The target is a polymerase beta nucleotidyltransferase domain-containing protein from the Parcubacteria group, possibly a single domain of it.

Target sequence: MNPCELVDFIFREYNKGISRSRGYIKYMTHPFIISPDQQAALERLEVEALILFGSYAQGIAGPMSDVDVGILLSNPHVLNDHTQKHQLYDALYDILSPVAGNAIKRLCDIDIVFLQDQSVNLQLKYHVAKYGVTLYEKDIRSLANFREYVMERYADFAPLRRAFTHAILARI

Starting minibinder sequence: MTKEEEFEKEVVKLFDKDMTEEEIDEGFEEFKEILKKYGDLKGLPKNITKEEFKQFYEWWKSQ

Backbone model:
Amino acid sequence: MNPCELVDFIFREYNKGISRSRGYIKYMTHPFIISPDQQAALERLEVEALILFGSYAQGIAGPMSDVDVGILLSNPHVLNDHTQKHQLYDALYDILSPVAGNAIKRLCDIDIVFLQDQSVNLQLKYHVAKYGVTLYEKDIRSLANFREYVMERYADFAPLRRAFTHAILARI
Amino acid sequence: MTKEEEFEKEVVKLFDKDMTEEEIDEGFEEFKEILKKYGDLKGLPKNITKEEFKQFYEWWKSQ
């Protein structure tokens, strides 16, 4: 493998989870359907967006793959309250478990990620913002604002990512 | 060696250090000094927070 191909491979692994796109329309035919009743429940919980990411969004999920979903909230300050965060997580799990069960004909788990949580790193936010598949969206302006912020911040770190790519190449 | 290559070597050298949680504050201050030292370079990250530094550091150490 020449150095240029290795750099491309390392960037793919660094951005692991990038949705494989064969066209924008392909994402919208997946089996994860949010019913009107489920949409109403998400709205009552003040969910701005529900985004599928990871192996199911990329179309490479295997038999043991979890369903990864990202959450954007209208009021992310609830994430600073341990009790409110856990209550919200449990409520979302109850809403989304049937969605995953109907879409996946086998036992699978759901990993719920609050994208505004301070513990979520920029690389994961970038992956979700750029390659995630939207399952539900209350207001397209909120998702667009999140996407713009993440893309700008991700670009701000490009020189640092380049430095680390060069360092990885020097060590192989 | 270009200024860009010098910047990259200094940054990687800093991030290669094994830092305890207590040492993260010192590492962040050192990182900000590196950014200042190479302030003439274009495209350097601006207004980086300690949390962003820590997350990038932890990502690098997991490689």

All structures here are computed, and every verdict on binding comes from a modelled interface rather than a measurement.

## Trial 1: F15N

The binder's Phe15, in helix 1, rests against the target's Phe164. With the replacement F15N, the design is predicted to bind more weakly, and the starting sequence remains the working design. The variant has no reliable docked structure, so its contacts are unknown. A small polar amide is probably a poor substitute for a ring facing an aromatic partner.

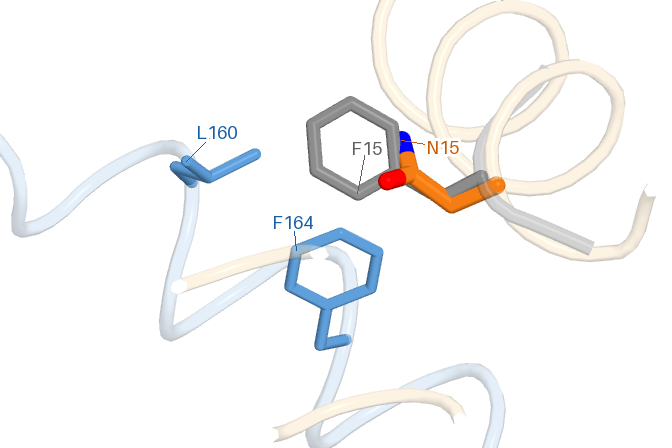
F15N near the target's Leu160 and Phe164, with the old side chain gray, the new one orange and target residues blue. In every panel, a dashed line is a polar contact in that particular model; a bond that most other predictions lack is treated as absent in the text.

## Trial 2: L44N

Leu44, in a binder loop, lies against the target's Pro159. L44N increases predicted affinity greatly and enters the working design. Asn44 only grazes the target's Asp156 and Pro159, while the binder's Phe56 gains a contact with the target's Gln123. Such light contacts hardly explain the gain. Asparagine tolerates backbone angles that leucine disfavors, so it may help the loop settle.

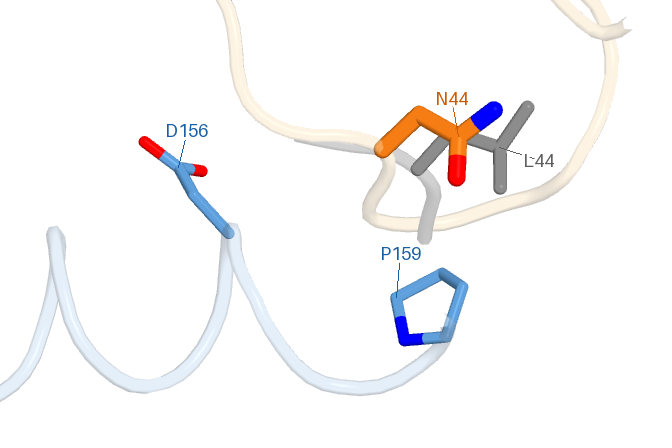
L44N with the target's Asp156 and Pro159.

## Trial 3: D40R

The binder's loop residue Asp40 has no lasting contact with the target. D40R ranks far worse and is discarded. Arg40 brushes the target's Pro159, and the binder shifts position. Its Pro45 loses the target's Asp156 and Phe157, and its Phe56 loses Gln123. Reversing the charge may disturb the loop, or be unwelcome near an arginine-rich target surface.

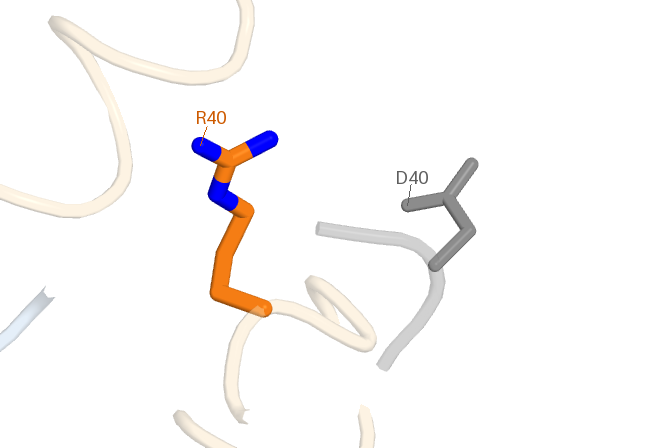
D40R, with the old binder superimposed on the new pose and no target residue near enough to draw.

## Trial 4: F56W

Phe56, in the binder's helix 3, touches the target's Phe11, Gln123, Phe157, Leu160 and Phe164. The F56W variant is predicted to bind much more tightly and becomes the working design, retaining Asn44.

Trp56 gives up Phe11, keeps the other four partners and adds the target's Arg161. The binder's Val11 and Phe15 now reach the target's Leu160, and its Trp59 reaches Gln123, although its Trp60 loses Arg171. The larger indole ring probably fills this mostly hydrophobic site better and seats neighboring side chains more closely.

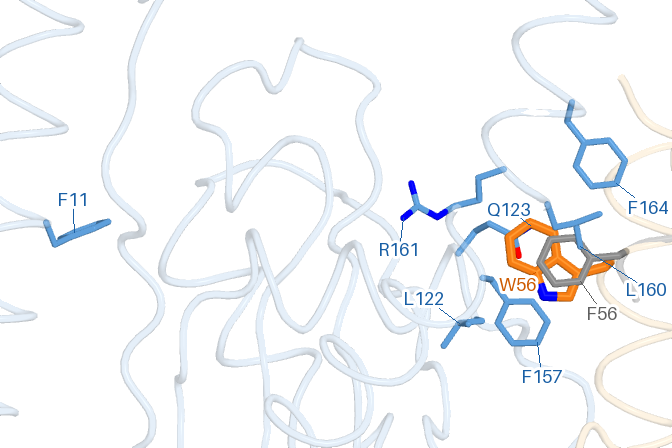
F56W among the target's Phe11, Leu122, Gln123, Phe157, Leu160, Arg161 and Phe164.

## Trial 5: T49N

Thr49 sits in the binder's loop without a steady target partner. Predicted affinity decreases with T49N, so threonine stays. Asn49 finds no partner either, and the contacts leave the result unexplained.

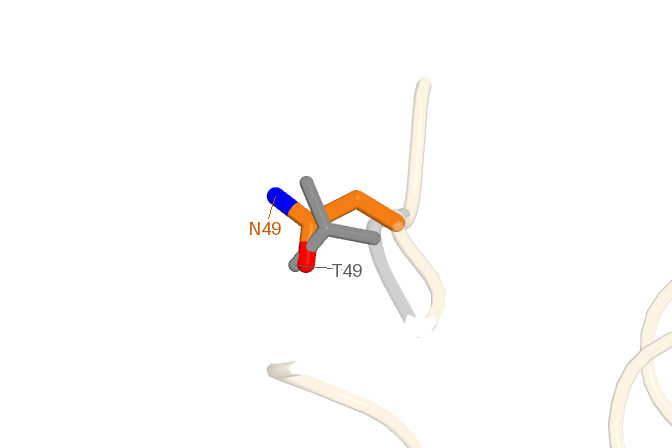
T49N, with no target residue near enough to draw.

## Trial 6: K42N

The binder's loop residue Lys42 just skims the target's Pro159. K42N is predicted to weaken binding and is not kept. Asn42 skims the same proline, but the binder's Phe15 parts from the target's Leu160, and its Trp59 from Gln123. The effect seems indirect, perhaps a small change in how the binder sits.

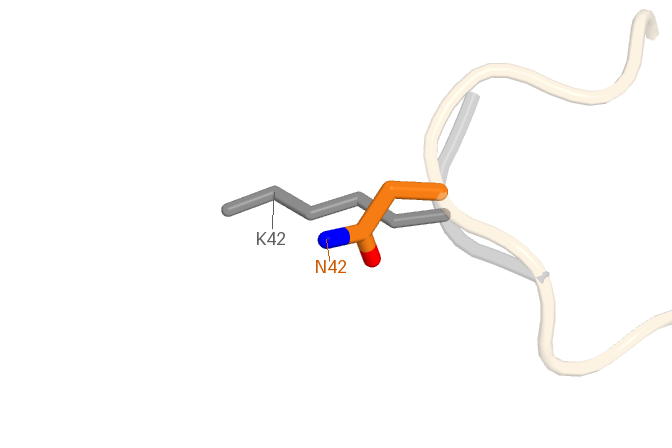
K42N, with no target residue close enough to appear.

## Trial 7: K46Y

Lys46, also in the binder's loop, forms a backbone hydrogen bond with the target's Arg153. K46Y ranks worse, leaving the working design unchanged. Tyr46 has no persistent target contact, and the bond to Arg153 passes to the binder's Asn47. The binder's Val11 moves from the target's Leu160 to Phe164, its Phe15 loses Leu160, and its Asn44 loses Pro159. A bulky ring may nudge the loop out of place while offering nothing in return.

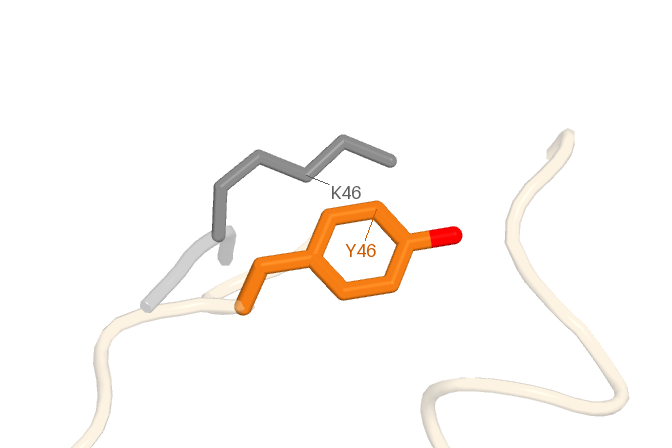
K46Y, with no target residue within drawing range.

## Trial 8: P45A

The binder's Pro45 presses its loop against the target's Asp156 and Phe157. P45A sharply decreases predicted affinity and is dropped. Ala45 keeps only Phe157. On either side, Asn44 loses the target's Pro159 and Lys46 loses its bond to Arg153. New hydrogen bonds, from the binder's Asn47 to Arg153 and its Gln55 to the backbone of Ser119, do not compensate. Proline probably supplies both a contact surface and a backbone restraint.

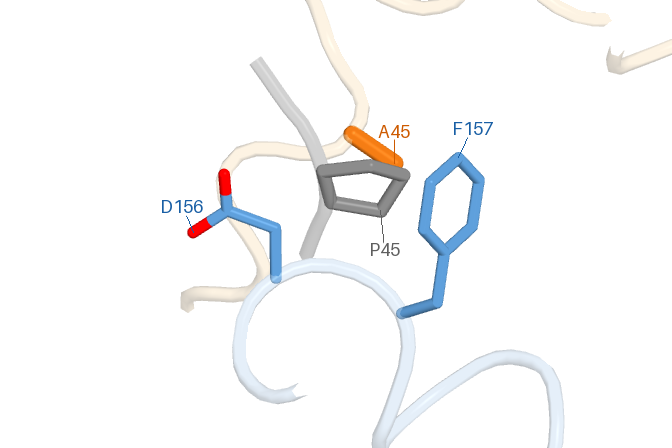
P45A with the target's Asp156 and Phe157, the old binder superimposed on the new pose.

## Trial 9: D40R with Trp56 present

The binder's Asp40 still lacks a steady target contact when D40R is tried on the working design that carries Trp56. The variant is predicted to bind far more weakly and is set aside. This time no trustworthy pose emerges. Losses in two backgrounds suggest that this loop position matters even without touching the target.

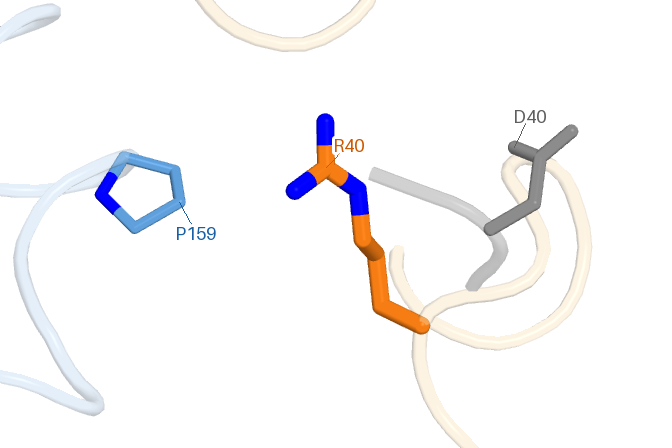
D40R near the target's Pro159, with the variant superimposed on the earlier design's pose.

## Trial 10: W59F

Trp59, in the binder's helix 3, contacts the target's Gln123 and Phe164. W59F ranks worse, and tryptophan is retained. Phe59 holds Phe164 but not Gln123. Among other rearrangements, the binder's Val12 loses the target's Ala163 and its Phe15 loses Leu160. The smaller ring is apparently unable to span both of tryptophan's partners.

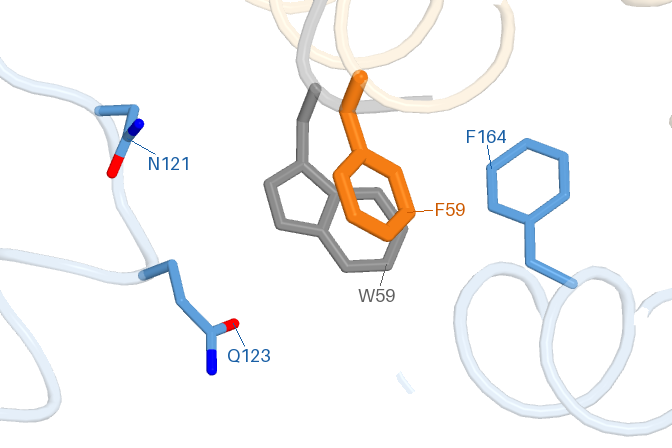
W59F with the target's Asn121, Gln123 and Phe164.

## Trial 11: K42I

K42I puts a branched hydrophobic residue in place of the binder's Lys42, which lightly touches the target's Pro159. Predicted affinity decreases, so lysine stays. Ile42 does pack against Pro159, but the binder's Asn44 loses that contact, and its Val12 and Phe15 lose the target's Ala163 and Leu160. Since both polar and hydrophobic replacements rank worse, lysine's charge or flexibility may be what suits this position.

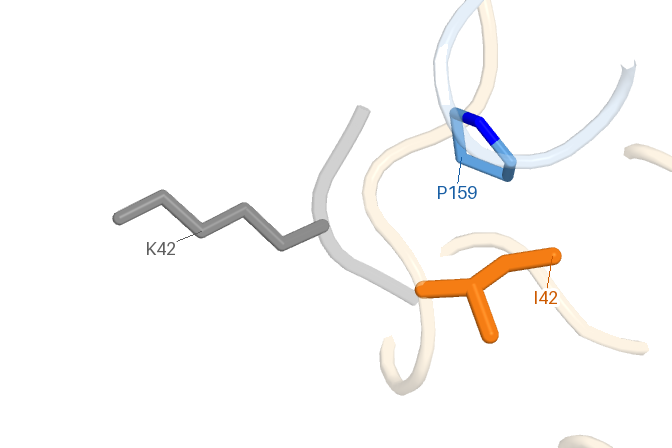
K42I beside the target's Pro159, the old binder superimposed on the new pose.

## Trial 12: W56V

The binder's Trp56 contacts the target's Gln123, Phe157, Leu160, Arg161 and Phe164. W56V is predicted to weaken binding greatly and is rejected. Val56 reaches only Leu160 and Phe164, and the binder's Phe15 and Trp59 lose the contacts they gained with tryptophan. The preference for tryptophan over both phenylalanine and valine suggests that this site needs a broad ring, since a small hydrophobic group leaves it underfilled.

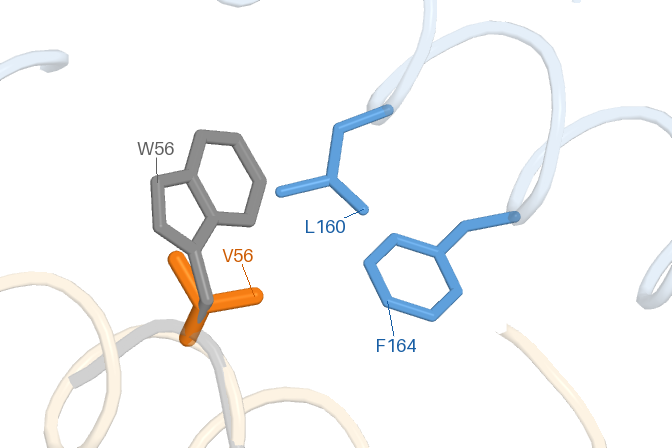
W56V with the target's Leu160 and Phe164, the old binder superimposed on the new pose.

## Trial 13: F31W

Phe31, in the binder's helix 2, leans on the target's Leu160. F31W ranks about the same, so the working design keeps phenylalanine. Trp31 contacts the target's Phe157 instead. The binder's Phe15 loses Leu160, and the backbone bond to the target's Arg153 moves from Lys46 to Asn47. The larger ring seems to trade one hydrophobic contact for another without net benefit.

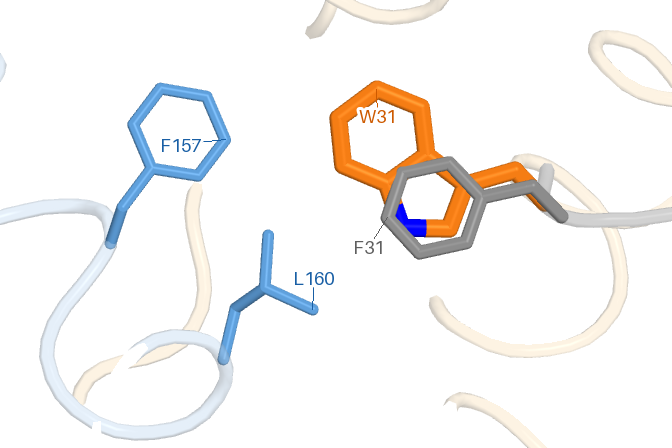
F31W with the target's Phe157 and Leu160.

## Trial 14: E52D

Glu52, in the binder's helix 3, forms a salt bridge with the target's Arg153 and lies against Phe157. With E52D, predicted affinity decreases steeply, and the replacement is dropped. Asp52 keeps both interactions, but the binder's Glu8, Phe15 and Asn44 lose packing against the target's His166, Leu160 and Pro159, respectively. Holding the bridge with a shorter side chain may pull the binder out of line. Aspartate also tends to stabilize helices less well.

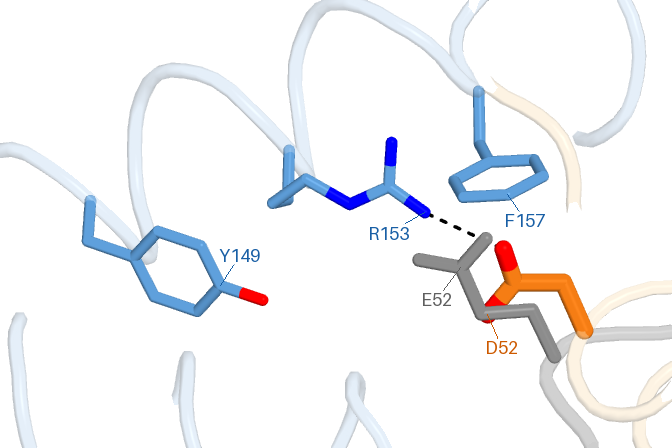
E52D with the target's Tyr149, Arg153 and Phe157.

## Trial 15: G43N

The binder's loop residue Gly43 passes lightly over the target's stretch from Ala155 to Pro159. G43N is predicted to weaken binding, so glycine remains. Asn43 packs against Pro159, while the binder's Asn44 loses that proline and its Val11 loses Leu160. An added side chain may crowd a place where the backbone runs close to the target.

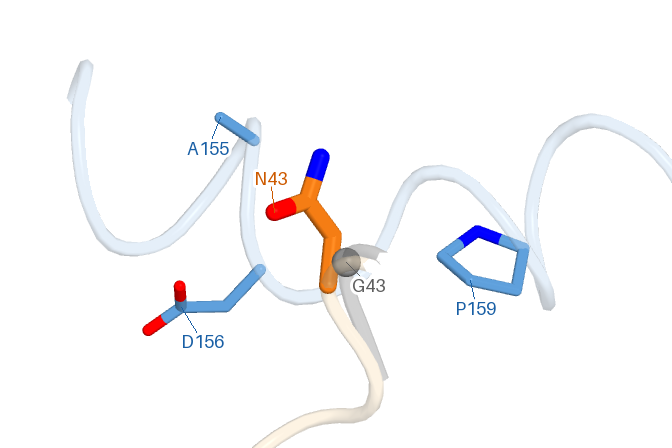
G43N with the target's Ala155, Asp156 and Pro159.

## Trial 16: E52Q

E52Q keeps the length but removes the charge of the binder's Glu52, the partner of the target's Arg153 and Phe157. The variant ranks far worse and is not carried forward. Its docking is too uncertain to assign contacts, but a neutral amide cannot form a salt bridge. Together with E52D, this suggests that both charge and reach matter.

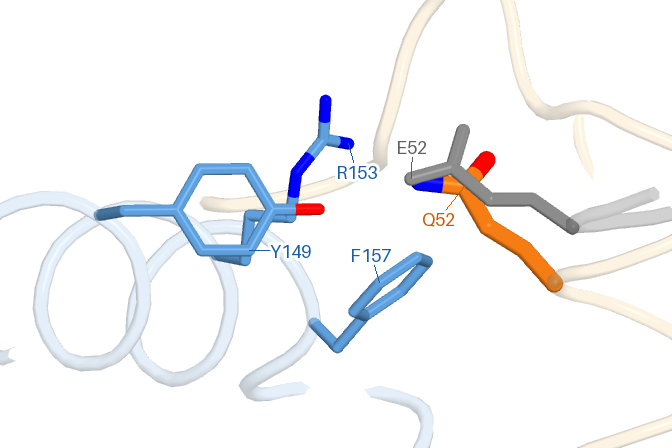
E52Q with the target's Tyr149, Arg153 and Phe157.

## Trial 17: F15L

The binder's Phe15 now touches both Leu160 and Phe164 on the target. F15L is predicted to bind much more weakly, and phenylalanine stays. Leu15 keeps only Phe164, while the binder's Val12 loses the target's Ala163 and its Trp59 loses Gln123. With asparagine also unfavorable, the site appears to need the size and flat face of a ring.

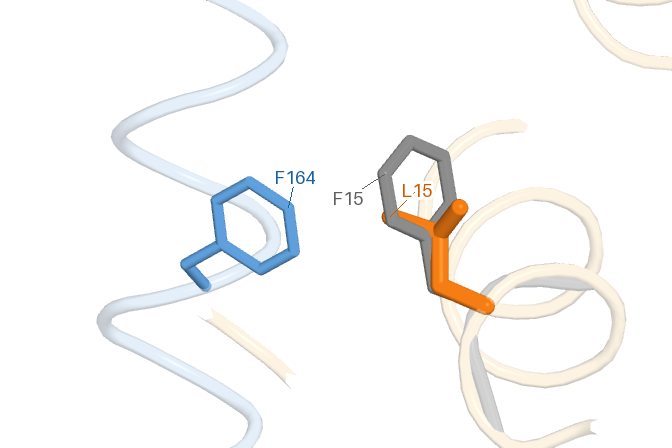
F15L against the target's Phe164, the old binder superimposed on the new pose.

## Trial 18: P45L

P45L replaces the binder's Pro45, which meets the target's Asp156 and Phe157. Predicted affinity decreases, and proline is retained. Leu45 contacts Phe157, Pro159 and Leu160, but the binder's Asn44 moves from Pro159 to Asp156, its Val11 loses Leu160, and its Lys46 loses the bond to Arg153. Leucine costs less than alanine, perhaps because it packs more extensively, yet neither restrains the backbone as proline does.

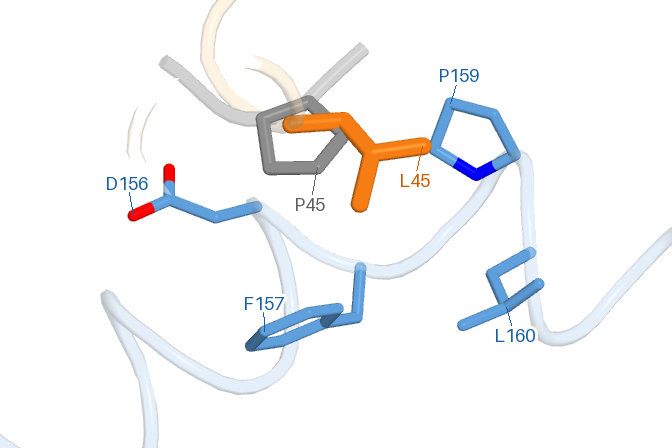
P45L with the target's Asp156, Phe157, Pro159 and Leu160, the old binder superimposed on the new pose.

## What the target wants

The best design carries L44N and F56W. It ranks far better than the start, and its interface is predicted with confidence.

Final sequence: MTKEEEFEKEVVKLFDKDMTEEEIDEGFEEFKEILKKYGDLKGNPKNITKEEFKQWYEWWKSQ

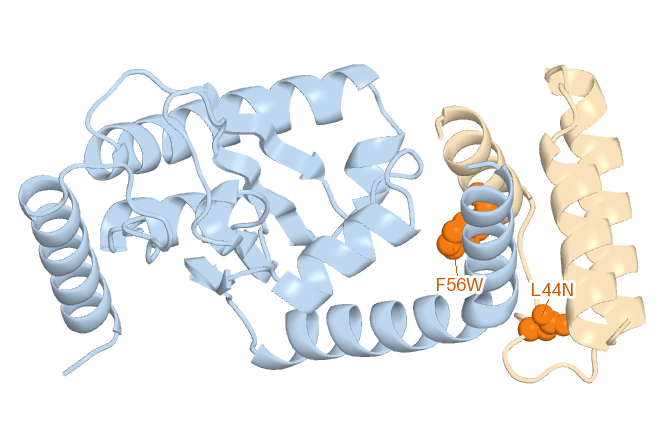
The final complex, with the target pale blue, the binder pale orange and the side chains that differ from the start as orange spheres.

The predictions favor large aromatic side chains over the target's Phe157, Leu160 and Phe164. The binder's Trp56 is central, supported by Phe15 and Trp59, while position 31 accepts phenylalanine or tryptophan. The binder's Val11, Val12, Ile48 and Trp60 extend this hydrophobic contact, though none was varied.

Among the polar contacts, the models favor glutamate at binder position 52, facing the target's Arg153. The binder's Asp16 also pairs with Arg171, and its Glu8 hydrogen-bonds to His166, both untested. In the loop, the preferred binder residues are Gly43, Asn44 and Pro45, with Asp40, Lys42, Lys46 and Thr49 left as they are.

The predictions argue against shrinking the aromatics at 15, 56 and 59, shortening or neutralizing Glu52, and placing arginine at 40. They also discourage replacing loop residues for extra packing, since the new contacts at 42, 43 and 45 each come with losses elsewhere.